# Mutational analysis of a minibinder against a Microvirga DUF1311 protein

Target, a DUF1311 domain-containing protein from Microvirga: MRYLPLAILVIIAASSTARAEDFCEGTTQYDMNMCAGREFEKTDKAMNERYAKLMKRLDPEDQVKLRQAQKAWVSYRQKMCEFEASGLGTVRSTIFAGCLTFITEGRIKYLEGHLNCEEGDLSCKGRSSDQN

Starting binder, 88 residues: MVFDDKEEFKETLKEQLKEAFPDLTDEDFEKILKLIGIEDDDEDFLANIIKVGDNIIVGIIVDGDPESFEFDTSDEGKEELLKELKEL

Computed backbone of the complex, before any changes:
């Protein structure tokens, strides 16, 4: 299933698959929540792709350290966005997801900094031969 | 919620899915685990479960392979999930 987006899991999520691509044009609270959630899901997956790529470049000791940092960061993201969305009533879920997306975009930039090392940056952990 | 232990993740996911889908059986949950693709011999595992409105979003990384899944807990989503699992 990881190599093919088999329709089974999409179908399970997707009494609204065709509608999912239109959620951001909708005006109901359900539409706005689904739109924001799908944007977060996309951003979260993009972050995980960078994390996985960086992990493959690290020796085992640094892999342990990055995994621990990533786990802590995921917990931080959750708690910070719970704080940001607290007390917001009916828009709470949309604001929560927007916060998750925003913070996750910052993490993507951090991970990309280690994947796309600037020349001469000795602190860059993910330098590969194709960056020299 | 974040997990680096597969058994803790499975237990928490089961708990959350059964709360959201009260008619979900243990057999149904095992079908979901097979669709997600978690293997006993996977060496690297990191996952998170996040609720956004009626949507449960699961992000996982198994042996460096990232995937995402979502579960629609609305009335429409409940009907579709149980229907699809019965056909498996």
């Amino acid at each position: 299933m990881r190599y093919l987006p088999l329709a089974i899991l999409v179908i399970i999520a997707a009494s609204s698959t065709a509608r999912a691509e239109d959620f951001c044009e909708g005006t109901t609270q359900y539409d706005m929540n689904m739109c924001a959630g799908r944007e977060f899901e996309k951003t979260d997956k993009a972050m995980n792709e960078r994390y996985a790529k960086l992990m493959k470049r690290l020796d085992p000791e640094d892999q342990v350290k990055l995994r621990q940092a990533q786990k802590a960061w995921v917990s931080y993201r959750q708690k910070m966005c719970e704080f940001e969305a607290s007390g917001l009533g009916t828009v709470r879920s949309t604001i929560f997801a927007g916060c998750l997306t925003f913070i996750t975009e910052g993490r993507i930039k951090y991970l990309e900094g280690h994947l796309n090392c600037e020349e001469g940056d000795l602190s860059c952990k993910g330098r590969s031969s194709d960056q020299n | 919620m974040v997990f680096d232990d597969k058994e803790e993740f499975k237990e928490t996911l089961k708990e959350q899915l059964k709360e959201a889908f009260p008619d979900l059986t243990d057999e149904d949950f095992e079908k979901i685990l097979k669709l997600i693709g978690i293997e006993d011999d996977d060496e690297d595992f990191l996952a998170n479960i996040i609720k956004v409105g009626d949507n449960i979003i699961v992000g996982i990384i198994v042996d460096g392979d990232p995937e995402s899944f979502e579960f629609d807990t609305s009335d429409e989503g409940k009907e579709e999930l149980l229907k699809e699992l019965k056909e498996l």

The site is largely helical. The binder's strands lie against target Met34, Gly37, Phe40, Tyr51 and Phe96, among charged residues including Arg38, Glu41, Arg67 and Lys71, while its helices touch the target's N-terminal segment. All structures, and all verdicts on binding, are computed rather than measured. Each trial makes one mutation in the parent, the best binder so far.

## 1. Ile38 to Val

If Ile38 becomes Val, predicted binding stays about the same. Neither side chain makes steady contact with the target from this loop, so the lost methyl group probably matters little. The parent is kept.

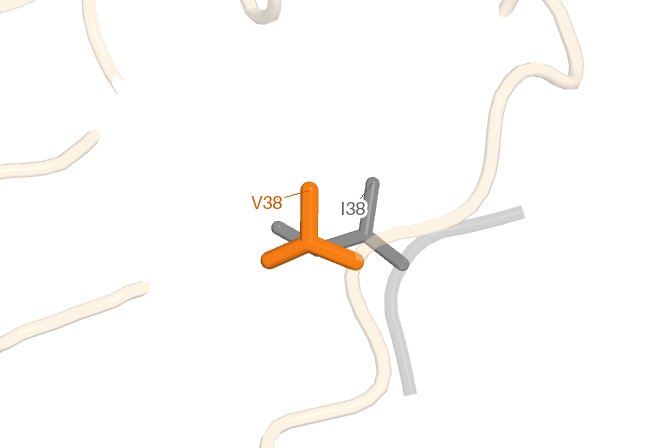
Ile38 to Val, with the old side chain gray and the new orange; target residues, blue in these close-ups, are too distant to appear here. Each close-up shows one of several predicted models, with close polar atoms joined by dashes; the text goes by what most predictions agree on, which may be fewer bonds.

## 2. Pro66 to Ile

The predicted effect of Pro66 to Ile is much weaker binding. Proline, in strand 4, rests against target Asn48 and Glu49, whereas the mutant cannot be placed reliably. The compact ring may fix a backbone shape that this contact needs. Proline stays.

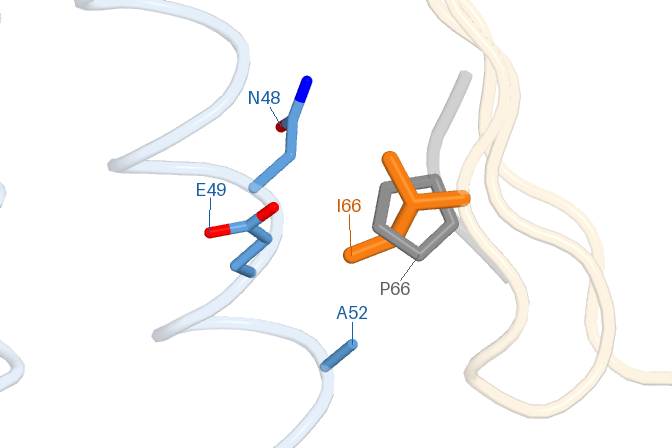
Pro66 to Ile, with target Asn48, Glu49 and Ala52.

## 3. Leu46 to Asn

When Leu46 to Asn is introduced, modelled binding is severely weakened. Leucine, in strand 2, packs against target Tyr51 and Gln70; with asparagine, no dependable complex emerges. A polar amide is presumably a poor partner for the tyrosine ring. The mutation is discarded.

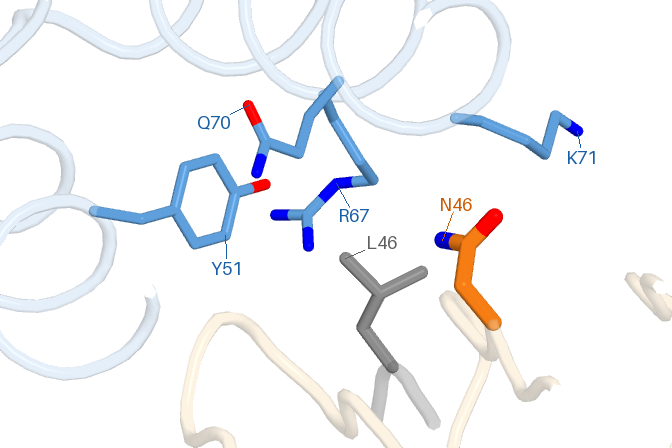
Leu46 to Asn, with target Tyr51, Arg67, Gln70 and Lys71.

## 4. Leu46 to Ile

In the Leu46 to Ile variant, the predicted interaction is greatly weakened. The binder's position is again uncertain, although isoleucine matches leucine in size and hydrophobicity. Branching next to the backbone may prevent it from fitting against target Tyr51 and Gln70. Leucine remains.

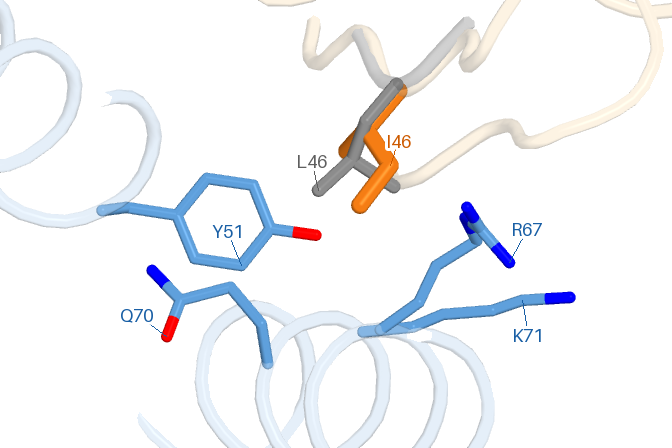
Leu46 to Ile, with target Tyr51, Arg67, Gln70 and Lys71.

## 5. Asp44 to Glu

Asp44 to Glu has a neutral influence on computed binding. Both acids form a salt bridge from this binder loop to target Arg67, suggesting that the flexible arginine accommodates either length. The parent is unchanged.

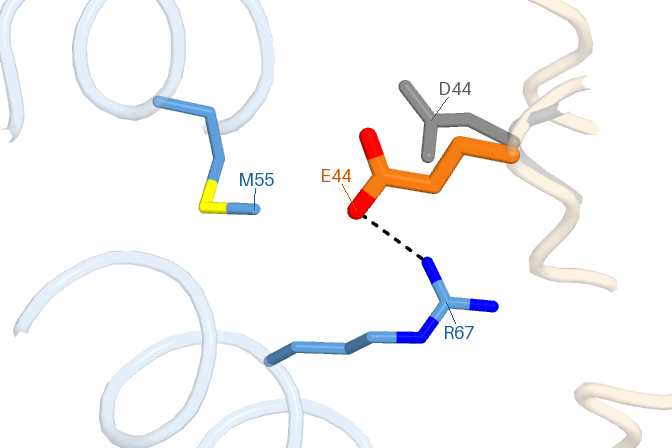
Asp44 to Glu, with target Met55 and Arg67.

## 6. Ser68 to Gln

If Ser68 becomes Gln, predicted binding drops sharply. Serine, in strand 4, sits against target Glu41 and hydrogen-bonds to it, but the mutant finds no convincing placement. Glutamine can also donate hydrogen bonds, so its length is the likelier obstacle. Serine is retained.

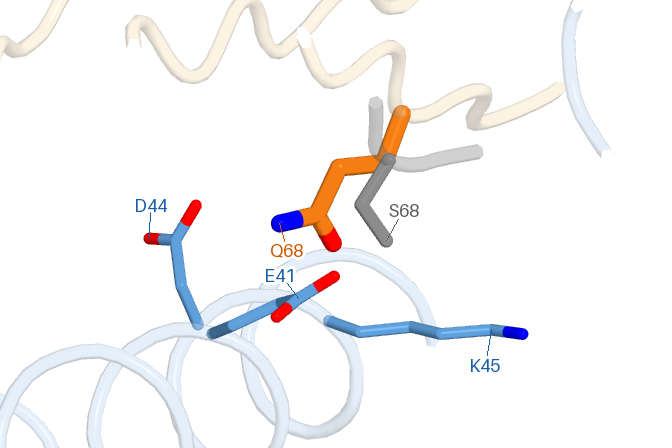
Ser68 to Gln, with target Glu41, Asp44 and Lys45.

## 7. Leu35 to Ile

The expected effect of Leu35 to Ile is neither stronger nor weaker binding. Leucine, in helix 2, touches target Ile8, and isoleucine adds target Ile12. Binder Glu76 gains a salt bridge with target Arg19, while the backbone of binder Phe45 loses its hydrogen bond to target Arg67. These changes may offset each other, and the parent stands.

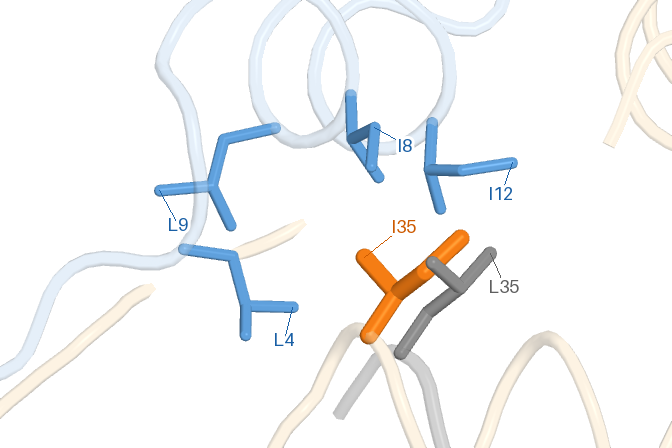
Leu35 to Ile, with target Leu4, Ile8, Leu9 and Ile12.

## 8. Ile50 to Thr

When Ile50 to Thr is introduced, modelled binding improves. Isoleucine, in strand 2, packs against target Phe40, Phe96 and Leu100; threonine keeps only Phe40. The binder shifts, however, and its Asn48 gains a hydrogen bond to target Asp44. The smaller side chain may let the strand settle more favorably. This variant becomes the parent.

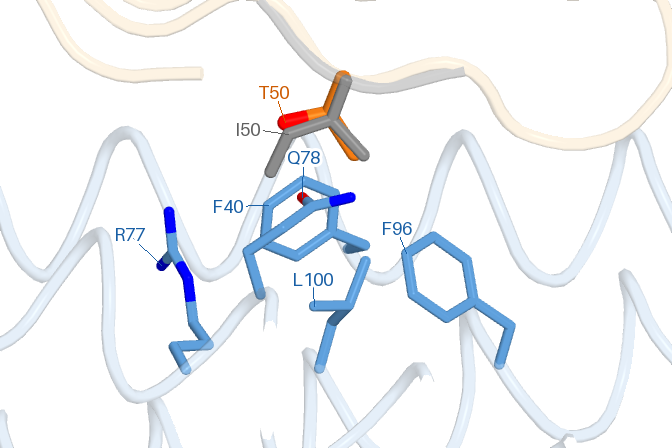
Ile50 to Thr, with target Phe40, Phe96 and Leu100.

## 9. Leu46 to Met

In the Leu46 to Met variant, the predicted interaction is preserved. Methionine lies against target Arg67 instead of Tyr51 and Gln70. The binder moves, losing the links from its Asp4 to target Arg67 and its Asn48 to target Asp44. Although asparagine and isoleucine were tested in an earlier parent, the series suggests a need for a hydrophobic side chain without branching near the backbone. Leucine is kept.

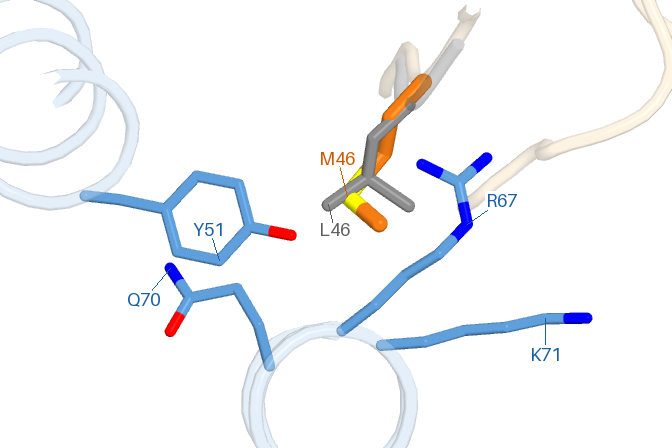
Leu46 to Met, with target Tyr51, Arg67, Gln70 and Lys71.

## 10. Leu35 to Phe

Leu35 to Phe has little influence on computed binding. In this parent, leucine only grazes target Leu4. Phenylalanine reaches target Ile8, but binder Asp4 loses its bridge to target Arg67, and binder Asp54 and Ser74 leave target Tyr30. The position appears tolerant of different hydrophobic shapes. The mutation is not adopted.

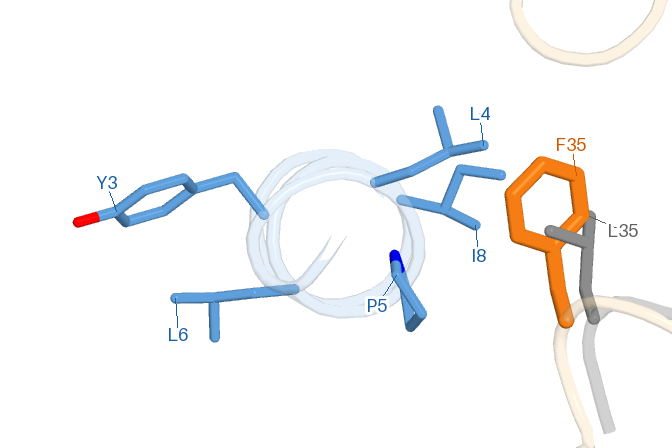
Leu35 to Phe, with target Tyr3, Leu4 and Ile8.

## 11. Pro66 to Glu

If Pro66 becomes Glu, predicted binding goes down. Glutamate still packs against target Asn48 and Glu49 and adds a salt bridge to target Lys45, but brings like charge close to Glu49. Binder Ile61 gains target Ala52, while binder Asp4, Asp54 and Ile57 lose contacts with target Arg67, Tyr30 and Gly37, respectively. Repulsion may compound the loss of the rigid ring, a loss shared with the isoleucine variant. Proline stays.

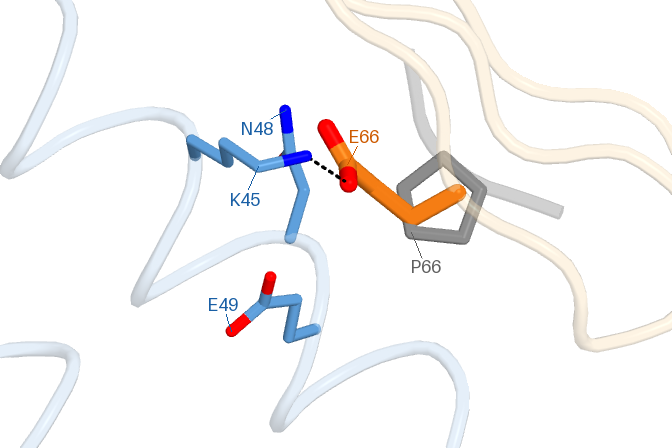
Pro66 to Glu, with target Lys45, Asn48 and Glu49.

## 12. Phe69 to Tyr

The expected effect of Phe69 to Tyr is essentially no change in binding. Phenylalanine, in strand 4, only brushes target Glu41, and tyrosine finds no consistent partner for its hydroxyl. Binder Asp4 loses its bridge to target Arg67, apparently at little cost. The parent is retained.

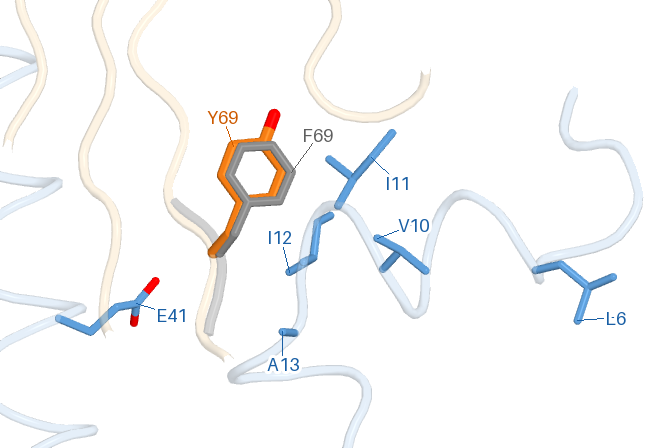
Phe69 to Tyr, with target Val10, Ile11, Ile12 and Glu41.

## 13. Asp4 to Leu

When Asp4 to Leu is introduced, modelled binding is essentially unchanged. This loop aspartate forms salt bridges with target Arg67 and Lys71. Leucine packs against both and hydrogen-bonds to Arg67 through its backbone, which may compensate for the lost charge. Aspartate remains.

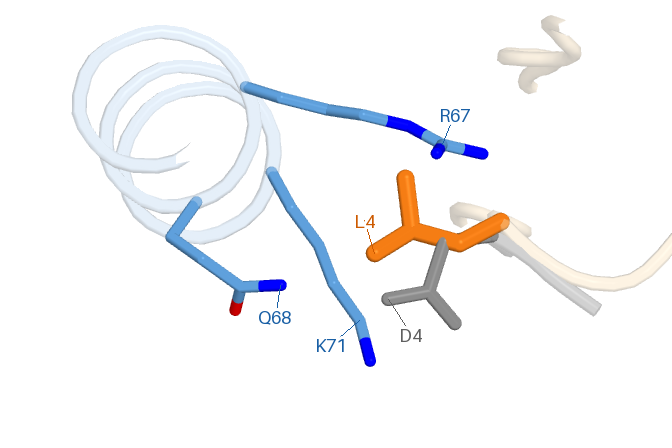
Asp4 to Leu, with target Arg67, Gln68 and Lys71.

## 14. Val52 to Lys

In the Val52 to Lys variant, the predicted interaction is much weaker. Valine, in strand 2, nestles against target Gly37, Phe96 and Ala97; with lysine, no trustworthy arrangement is found. This nonpolar hollow probably cannot house a long, charged side chain. The mutation is dropped.

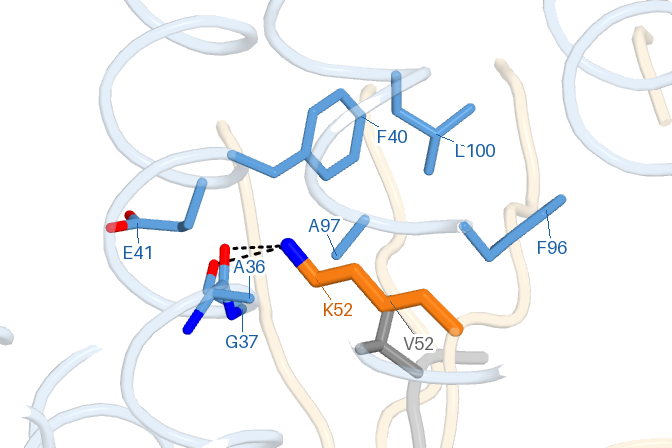
Val52 to Lys, with target Gly37, Phe40, Phe96 and Ala97.

## 15. Phe45 to Glu

Phe45 to Glu disfavors computed binding. Phenylalanine, in strand 2, has only marginal contact with target Arg67, and glutamate has no steady partner. Yet binder Asp4, Asn48 and Glu67 lose polar links to target Arg67, Asp44 and Lys45, respectively. The effect may be indirect, with the ring supporting the binder's own fold. Phenylalanine is kept.

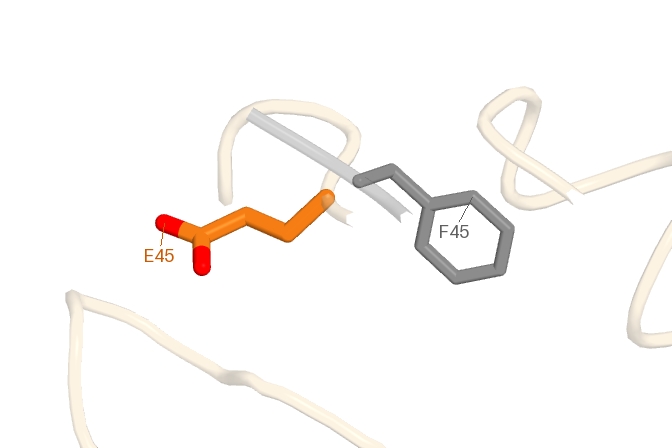
Phe45 to Glu, with no target residue near enough to be drawn.

## 16. Glu70 to Leu

If Glu70 becomes Leu, predicted binding goes up. Glutamate, in strand 4, bridges to target Arg38 but lies near the like-charged target Glu41. Leucine packs against target Gly37 and Arg38. The binder shifts, and its Asp4, Asn48 and Val52 lose contacts with target Arg67, Asp44 and Gly37, respectively. Relief of repulsion and new packing plausibly outweigh these losses. This variant is the new parent.

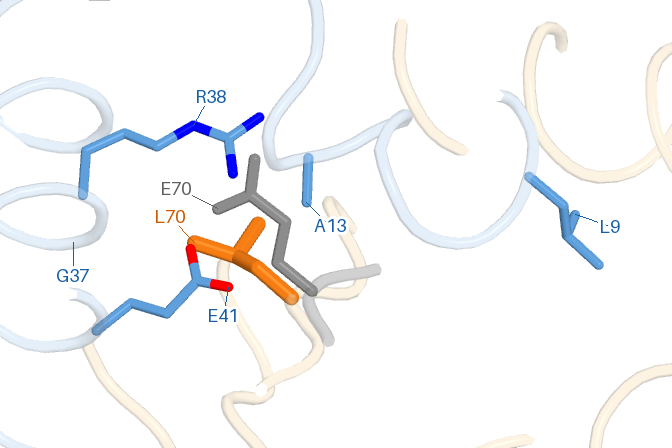
Glu70 to Leu, with target Gly37, Arg38 and Glu41.

## 17. Asn55 to Ala

The predicted effect of Asn55 to Ala is stronger binding. Asparagine, in strand 3, hydrogen-bonds to the backbone of target Asn33, whereas alanine packs against target Met34. Binder Asn48 regains its hydrogen bond to target Asp44, the backbone of binder Gly53 bonds to target Ser93, and binder Asp54 meets target Tyr30. The small methyl group may allow a closer fit. The mutation is carried forward.

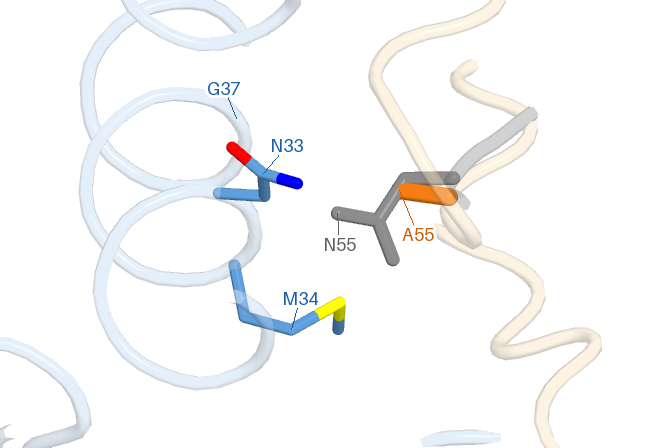
Asn55 to Ala, with target Asn33, Met34 and Gly37.

## The best design and what the target favors

The best design combines Ile50 to Thr, Glu70 to Leu and Asn55 to Ala. Its interface is modelled with confidence, and its predicted binding is far better than that of the starting binder.

Final sequence: MVFDDKEEFKETLKEQLKEAFPDLTDEDFEKILKLIGIEDDDEDFLANITKVGDAIIVGIIVDGDPESFLFDTSDEGKEELLKELKEL

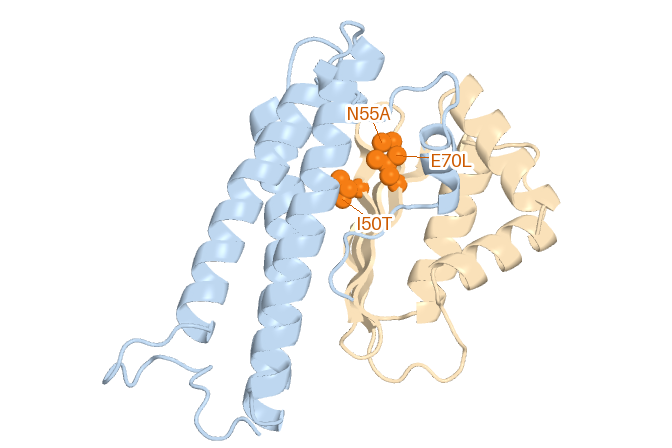
The final complex, with the target pale blue, the binder pale orange and the mutated side chains as orange spheres.

The predictions favor an interface carried by the binder's strands, mostly through modestly sized, uncharged side chains. Binder Thr50 and Val52 suit the patch around target Phe40 and Phe96, binder Ala55 suits target Met34, and binder Leu70 suits the surface by target Met34 and Arg38. Binder position 46, near target Tyr51, prefers leucine or methionine. Binder Pro66 against target Asn48 and Glu49, the short hydrogen-bond donor Ser68 at target Glu41, and the aromatic Phe45 are best retained. Binder positions 4, 35, 38, 44 and 69 tolerate the substitutions tried.

The predictions argue against asparagine or isoleucine at binder position 46, lysine at 52, glutamine at 68, isoleucine at 66, and glutamate at 45, 66 or 70. In particular, a salt bridge appears to be a poor bargain here when it places an acid beside target Glu41 or Glu49.